Side-chain swaps in a minibinder against MraZ

The surface this binder covers on the transcriptional regulator MraZ, from Pseudomonadota, is made of helices, the loops beside them and a few strand residues, with nonpolar, polar and charged side chains lying close together. The binder is a 76-residue protein with three helices. All structures here are computed, and each effect on binding is a prediction drawn from the modelled interface rather than a measurement.

Target sequence: MFRGSTQLSLDSKGRLAIPAKYRDELFASCGGNIVVTADPSRCLLIYPQPVWEPIEKKLNSFPSLSPQIRSLQRLIIGNASDVEMDSSGRILISAPLRQFAGLQKEVVLAGQGEKFELWDMAKWDLEIDTATTYKDGDIPPELEGFSL

Starting binder: SVLTEEELKAALEKYFDGVYEGMKKGSAAMLAALRRLQAKLEEMKRKGVKFTPAAQKWYNDMFEFVDFLIEMRAAQ

Co-folded model of the target and the binder:
Amino acid sequence: MFRGSTQLSLDSKGRLAIPAKYRDELFASCGGNIVVTADPSRCLLIYPQPVWEPIEKKLNSFPSLSPQIRSLQRLIIGNASDVEMDSSGRILISAPLRQFAGLQKEVVLAGQGEKFELWDMAKWDLEIDTATTYKDGDIPPELEGFSL
Amino acid sequence: SVLTEEELKAALEKYFDGVYEGMKKGSAAMLAALRRLQAKLEEMKRKGVKFTPAAQKWYNDMFEFVDFLIEMRAAQ
């Protein structure tokens, strides 16, 4: 169970050192086999491979539902990449994924139960502000639903 | 009247647009938009809205997909 956030730095090659407190759990649960993919919020999702596999199967099981939803499916599935945590506890974040999420040198790794989110530091600060501003159920009034 | 798949998709279009716009604003906004879409789907069920067989299958798949996305995004 992953929780809390940790401020980290990417190295010059785009590698991220997983905090030591998570390494033993990741090796025990997935042998260091990790999936990294894109999230619509312009962060990256980091999953142990056994956690990702049923998610991928479920996402792939849905038919074409709408153009908007199909774009979401393509983003998450189409950017999924397998990586292996090295003996030093590092994973490589590919250049396309770093570009997608706007990752600079300073990043935040946020534990989210069975997965992590990886955010650019500046964007993480904005997400914290947004989360404290939005309440459950808030959307712009012009986007509230219509009755049939 | 019995809704066709195309009529059902059209009735939900603004909710799909809400999810897309929420994606651009961030995780909290996207979750809020997903919950509104879920509530609309639940409303249709409560009102006994009838669908053609194709629309019923699409509705069931959409309901399951929205539940799945909400579950993926909810904090542990």
């Amino acid at each position: 169970m992953f929780r809390g956030s940790t401020q980290l730095s990417l190295d010059s090659k785009g590698r991220l050192a997983i905090p030591a407190k998570y390494r033993d759990e990741l090796f025990a649960s997935c042998g260091g086999n990790i999936v990294v993919t894109a999230d619509p919020s312009r962060c990256l999702l980091i999953y142990p491979q056994p956690v990702w596999e049923p998610i991928e199967k479920k996402l792939n099981s849905f038919p074409s539902l709408s153009p908007q939803i199909r774009s979401l499916q393509r983003l998450i599935i189409g950017n999924a990449s397998d990586v292996e945590m090295d003996s030093s506890g590092r994973i490589l974040i590919s250049a396309p994924l770093r570009q997608f999420a706007g990752l600079q040198k300073e990043v935040v790794l946020a534990g989210q139960g069975e997965k992590f989110e990886l955010w650019d530091m500046a964007k993480w600060d904005l997400e914290i502000d947004t989360a404290t501003t939005y309440k459950d159920g808030d959307i712009p009034p012009e986007l509230e639903g219509f009755s049939l | 009247s019995v809704l066709t798949e195309e009529e059902l998709k059209a009735a939900l279009e603004k909710y799909f647009d809400g999810v897309y716009e929420g994606m651009k604003k961030g995780s909290a906004a996207m979750l809020a938009a997903l919950r509104r879409l879920q509530a609309k789907l639940e409303e249709m069920k409560r009102k006994g809205v009838k669908f053609t067989p194709a629309a019923q299958k699409w509705y069931n798949d959409m309901f399951e997909f929205v539940d799945f996305l909400i579950e993926m995004r909810a904090a542990q």

Each trial makes its swaps in the current lead, the best design so far, and is compared with it. Swaps always refer to the binder.

Trial 1. D17N and M23F alter helix 1, where Asp17 hydrogen-bonds to target Gln68 and Met23 rests on target Pro40. Computed for this pair: essentially unaltered binding to the target. Asn17 keeps the hydrogen bond and Phe23 adds target Leu72, but binder Arg73 and Gln76 lose contacts, so gains and losses may cancel. The starting design remains the current lead.

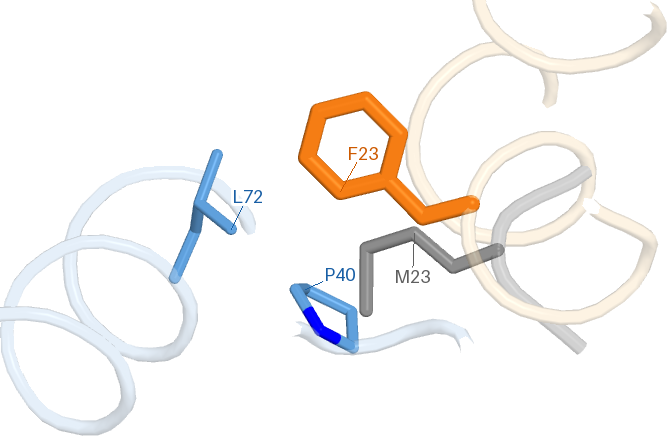
M23F beside target Pro40 and Leu72, with the old side chain gray, the new one orange and target residues blue. Only one of the repeated predictions is pictured each time, with dashes for its possible hydrogen bonds; some don't hold up in repeat predictions, and the text doesn't count them.

Trial 2. F16L replaces a ring lying against target Ser66 and Gln68, and F65I replaces one in helix 3 touching target Phe62, Leu65, Ile69 and Gln73. Predicted effect on affinity: strongly beneficial. Leu16 meets target Gln68 and Ile69, while Ile65 keeps only target Phe62 and Leu65. Binder Tyr20, Asp61 and Met62 gain contacts, suggesting that smaller side chains let their neighbours settle closer. Both swaps enter the current lead and share the credit.

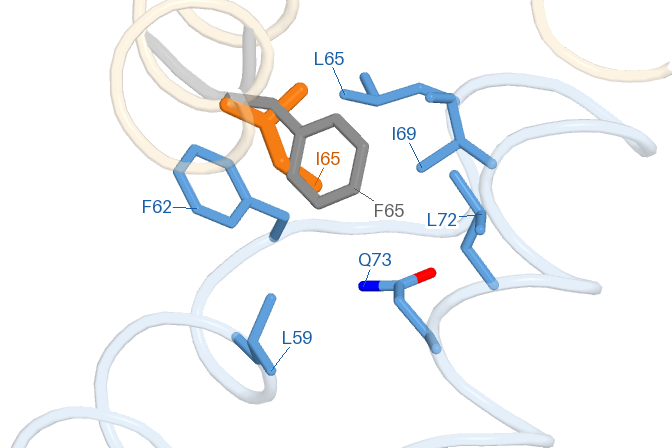
F65I among target Phe62, Leu65, Ile69 and Gln73.

Trial 3. I65A and F68L shorten Ile65, which touches target Phe62 and Leu65, and Phe68, which covers target Ile55, Lys58 and Leu59. Predicted affinity following these swaps turns out lower. Ala65 no longer reaches target Leu65, Leu68 misses target Ile55, and binder Glu64 loses its salt bridge to target Lys58. The nonpolar patch is probably left underfilled.

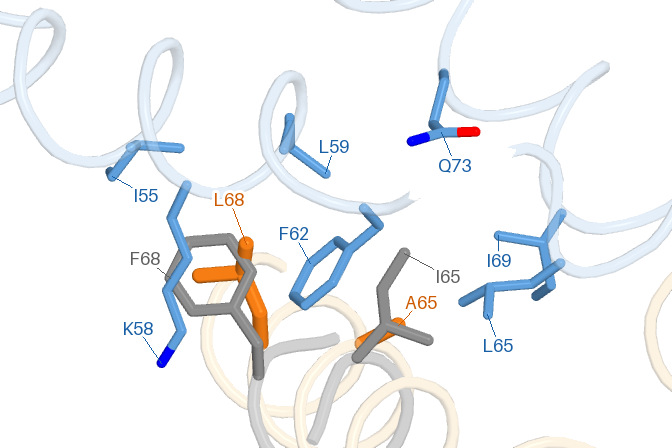
F68L and I65A facing target Ile55, Lys58, Leu59, Phe62 and Leu65.

Trial 4. Y20A removes a ring beside target Gln68, and F68R changes the residue covering target Ile55, Lys58 and Leu59. Computed for these swaps: weaker binding. Ala20 still touches target Gln68, but Arg68 only grazes target Ile55 and Leu59. A positive charge likely suits neither those nonpolar residues nor the nearby lysine.

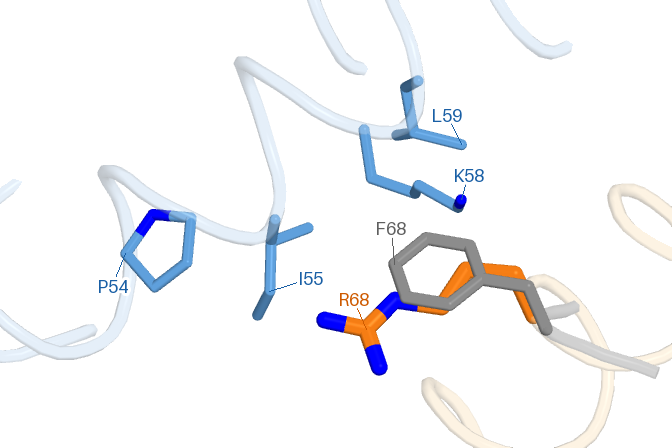
F68R with target Pro54, Ile55, Lys58 and Leu59.

Trial 5. E13P replaces a hydrogen-bond partner of target Gln68, and R36F replaces a helix 2 residue that skims target Tyr134, Ile139 and Pro141. Expected effect on affinity: detrimental. Phe36 settles against target Ile139, Pro140 and Leu143, but Pro13 loses the hydrogen bond and binder Tyr20 leaves target Gln68. Proline, lacking a backbone amide hydrogen, may also disturb helix 1.

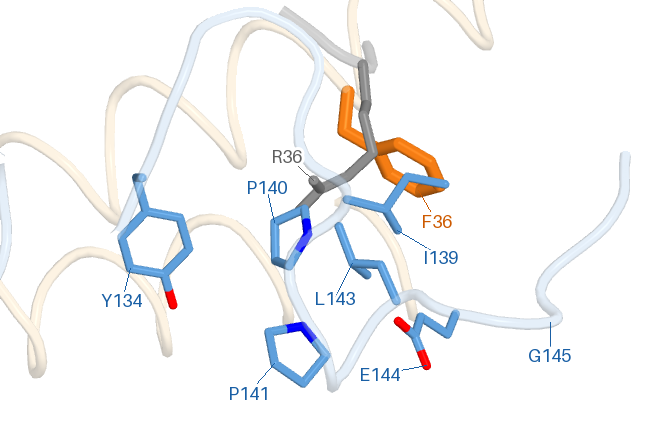
R36F near target Tyr134, Ile139, Pro140, Pro141 and Leu143.

Trial 6. K25Q changes a residue with no lasting target contact, while F68W enlarges the ring on target Ile55, Lys58 and Leu59. Modelled affinity turns out lower. Gln25 also stays clear of the target, so suspicion falls on Trp68. It touches the same residues as phenylalanine did, leaving the result unexplained by contacts, though its larger ring may fit less comfortably.

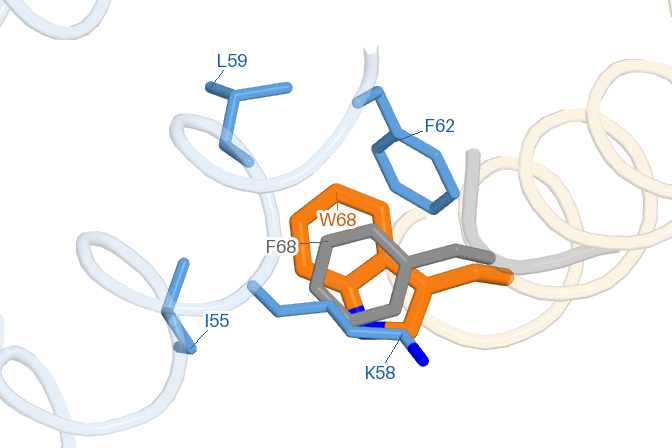
F68W against target Ile55, Lys58, Leu59 and Phe62.

Trial 7. E64V replaces the glutamate that lies along target Lys58 and Phe62 and pairs with the lysine's charge, and F68M replaces the ring on target Ile55, Lys58 and Leu59. Computed for the pair: weaker binding. Met68 retains the ring's partners, whereas Val64 keeps only target Phe62. The lost salt bridge is a plausible cost, as is trading a rigid ring for a flexible chain.

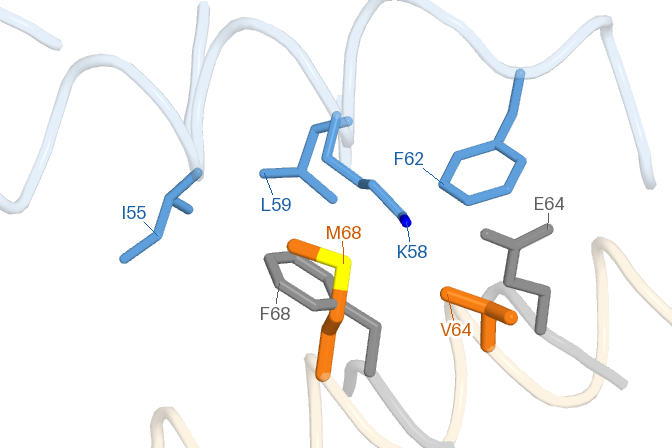
F68M and E64V with target Ile55, Lys58, Leu59 and Phe62.

Trial 8. R73E reverses the charge of a residue salt-bridged to target Asp39, and A75P changes a loop residue that brushes target Gln112. Predicted effect on affinity: beneficial. Glu73 now sits near the like charge of that aspartate and Pro75 has no stable partner, so local contacts do not explain the gain. The binder does shift, which may help: its Tyr20 and Met23 reach target Ser71, and its Ser27 gains a backbone hydrogen bond with target Ser41. Both swaps are carried forward.

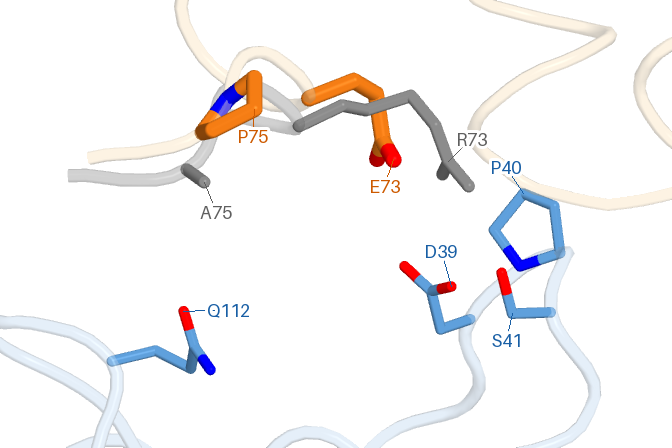
R73E and A75P with target Asp39, Pro40, Ser41 and Gln112.

Trial 9. D17P replaces the aspartate bonded to target Gln68, and E73L removes the negative charge beside target Asp39. Predicted affinity following these swaps turns out much lower. Pro17 loses the hydrogen bond, and Leu73 makes only glancing contact with target Asp39, Pro40 and Leu72. A proline within helix 1 seems the likelier cause, although it is not tested alone.

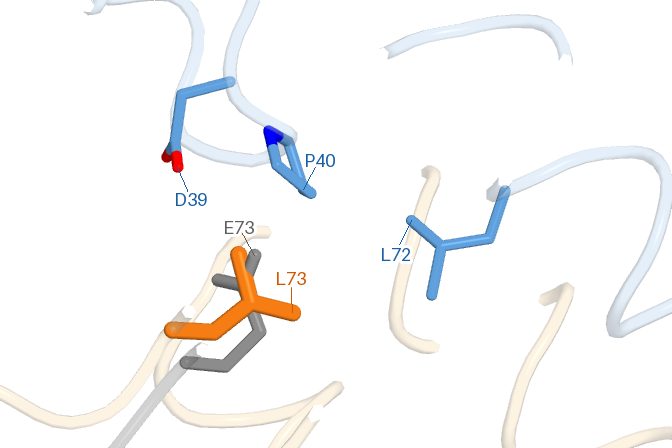
E73L near target Asp39, Pro40 and Leu72.

Trial 10. D61Y changes an aspartate resting on target Pro63 and Leu65, and E73F changes the glutamate beside target Asp39. Computed for these swaps: tighter binding. Tyr61 adds target Phe62, while Phe73 lies against target Pro40 and Ile76. Exchanging charge repulsion for nonpolar contact probably helps, and the tyrosine may contribute too. Both join the current lead.

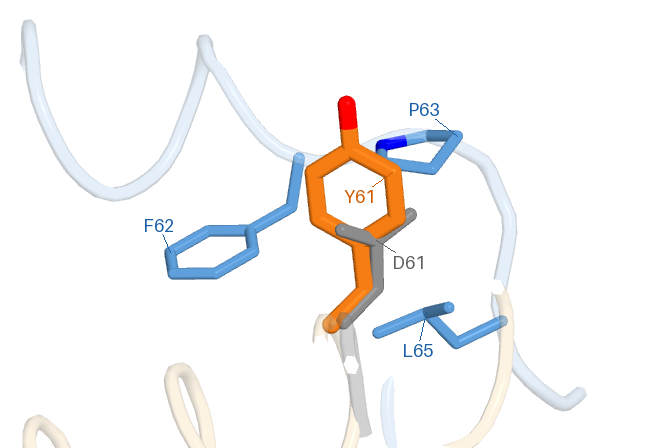
D61Y beside target Phe62, Pro63 and Leu65.

Trial 11. Y20E replaces a ring on target Gln68 and Ser71, and Y61N replaces one on target Phe62, Pro63 and Leu65. Effect on affinity: little or none expected. Both new residues keep those partners, with Glu20 hydrogen-bonding to the serine. Neither position seems to require a ring, which hints that Phe73 matters more than Tyr61 in trial 10. The current lead stays as it is.

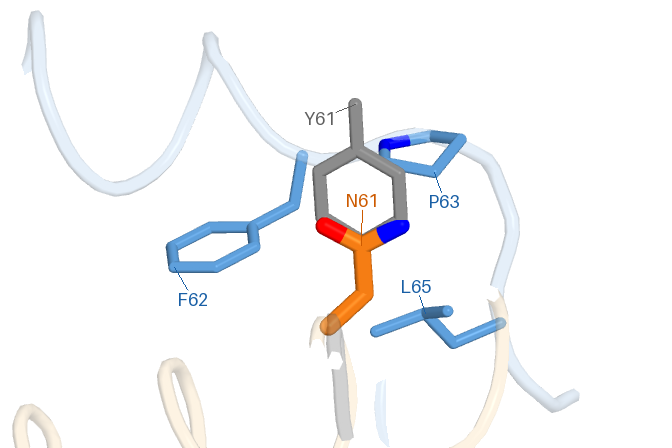
Y61N beside target Phe62, Pro63 and Leu65.

Trial 12. D17E lengthens the side chain bonded to target Gln68, and S27M replaces a helix 2 serine that hydrogen-bonds to target Asp39 and Ser41. Modelled affinity turns out far lower. Glu17 keeps its bond, but Met27 retains only the backbone bond with target Ser41. The likely problem is a bulky nonpolar group where a small hydroxyl had satisfied polar partners.

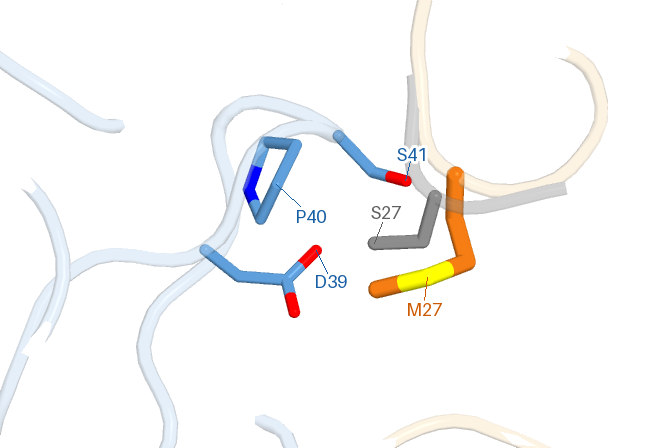
S27M with target Asp39, Pro40 and Ser41.

Trial 13. L69A trims a side chain touching target Leu72, and Q76I changes the binder's last residue, which lies on target Gln112. Computed for the pair: about the same binding. Ile76 keeps its partner, and Ala69 hardly reaches target Leu72. Binder Phe73 now touches that leucine, perhaps making up the loss. Neither swap is kept.

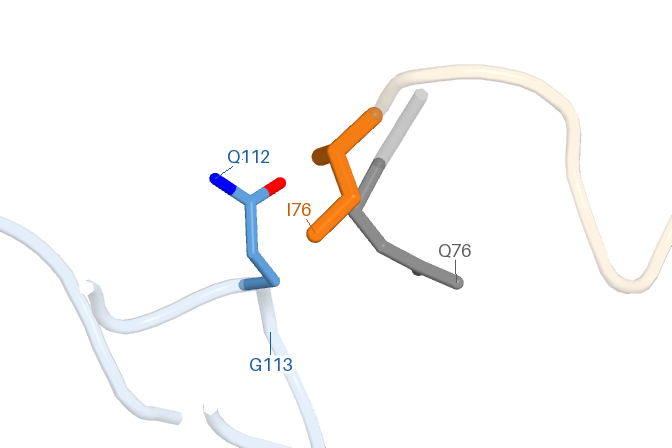
Q76I beside target Gln112 and Gly113.

Trial 14. S27D changes the serine bonded to target Asp39 and Ser41. M72R changes a methionine that touches target Ile55 and Ile76 and makes a backbone hydrogen bond with target Lys115. Predicted effect on affinity: detrimental. Asp27 still bonds to target Ser41 but brings its charge close to target Asp39 and Glu117, while Arg72 keeps only target Ile55. Repulsion and lost contact could both contribute.

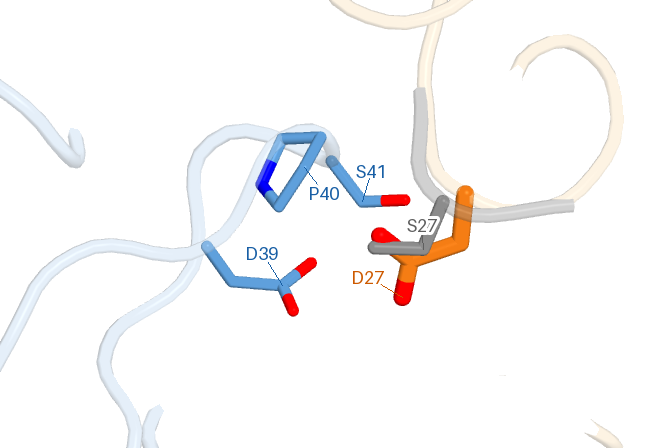
S27D with target Asp39, Pro40 and Ser41.

Trial 15. I65S and F68N put polar groups in place of the isoleucine on target Phe62 and Leu65 and the ring on target Ile55, Lys58 and Leu59. Predicted affinity turns out much lower. Each new residue touches only target Phe62, and binder Glu64 loses its salt bridge. Small polar side chains presumably cover this nonpolar surface poorly.

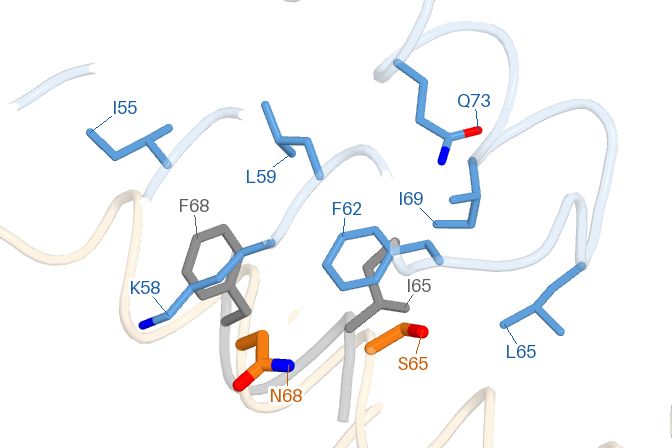
I65S and F68N facing target Ile55, Lys58, Leu59, Phe62 and Leu65.

Trial 16. L16Y enlarges the residue against target Ser66, Gln68 and Ile69, and F68Q replaces the ring on target Ile55, Lys58 and Leu59. Computed for these swaps: weaker binding. Tyr16 keeps the leucine's partners, but the new glutamine holds only target Lys58. Lost nonpolar contact at binder position 68 is the simplest reading.

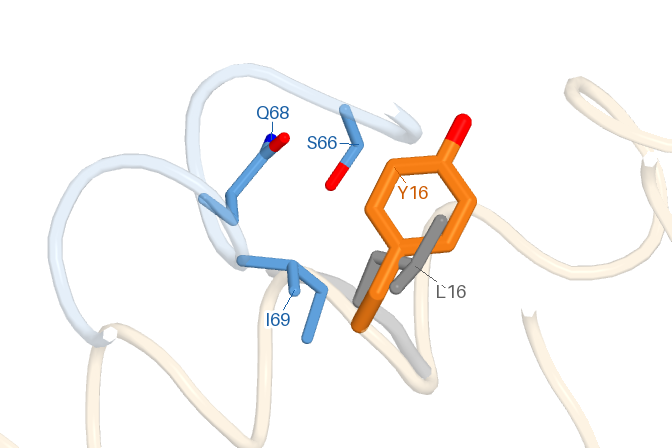
L16Y against target Ser66, Gln68 and Ile69.

Trial 17. L16F restores the starting ring where leucine meets target Ser66, Gln68 and Ile69, and M30R replaces a methionine on target Pro40 and Leu72. Expected effect on affinity: strongly detrimental. Phe16 keeps only target Ser66, and Arg30 trades its packing for a salt bridge to target Asp39. The binder shifts, losing its contacts with target Ser71 and the bond from its Ser27 to target Asp39. The new salt bridge apparently cannot repay those losses.

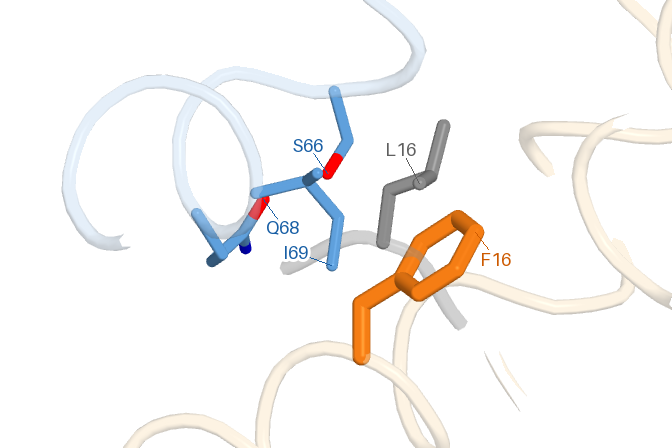
L16F against target Ser66, Gln68 and Ile69.

Trial 18. L16K puts a charge where leucine touches target Ser66, Gln68 and Ile69, and L69I reshapes the residue on target Leu72. Modelled affinity following these swaps turns out lower. The new isoleucine keeps its partner, while Lys16 retains only target Gln68. Since binder position 69 appears tolerant in trial 13, the lysine is the likelier cause.

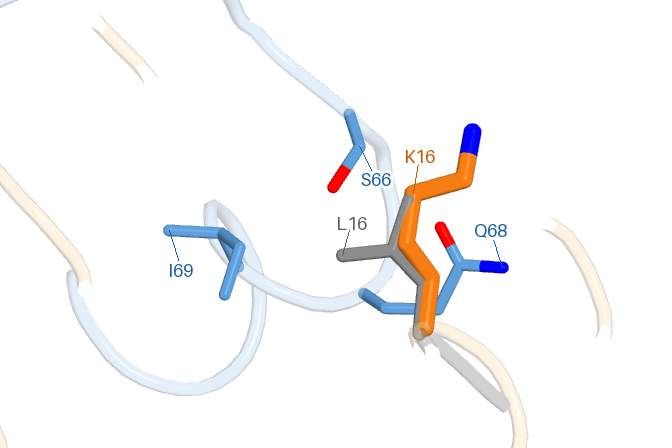
L16K against target Ser66, Gln68 and Ile69.

The best design overall comes from trial 10. It carries F16L, D61Y, F65I, R73F and A75P relative to the start and is predicted to bind far more tightly, with a confidently modelled interface.

Final binder: SVLTEEELKAALEKYLDGVYEGMKKGSAAMLAALRRLQAKLEEMKRKGVKFTPAAQKWYNYMFEIVDFLIEMFAPQ

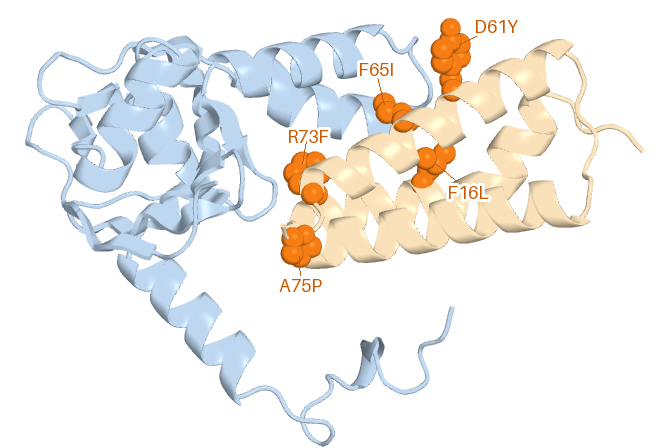
The whole final complex, with the target pale blue, the binder pale orange and side chains that differ from the start as orange spheres.

The predictions favor a binder whose helix 3 covers target Ile55, Leu59, Phe62 and Leu65 with well-sized nonpolar groups: isoleucine at 65 and phenylalanine at 68, with Glu64 alongside to pair with target Lys58. Every variant lacking binder Phe68 fares worse, though each carries a second swap. Around target Pro40, Leu72 and Ile76, they favor nonpolar binder residues such as Met30, Met72 and Phe73.

Elsewhere on the binder, they favor leucine at 16, a hydrogen-bonding side chain at 17 for target Gln68, and a small, neutral serine at 27 for target Asp39 and Ser41. Binder positions 20, 61, 69 and 76 appear more forgiving. The predictions argue against prolines within helix 1, charges at 16, 27, 30 or 68, bulk at 27, and small or polar replacements at 65 and 68.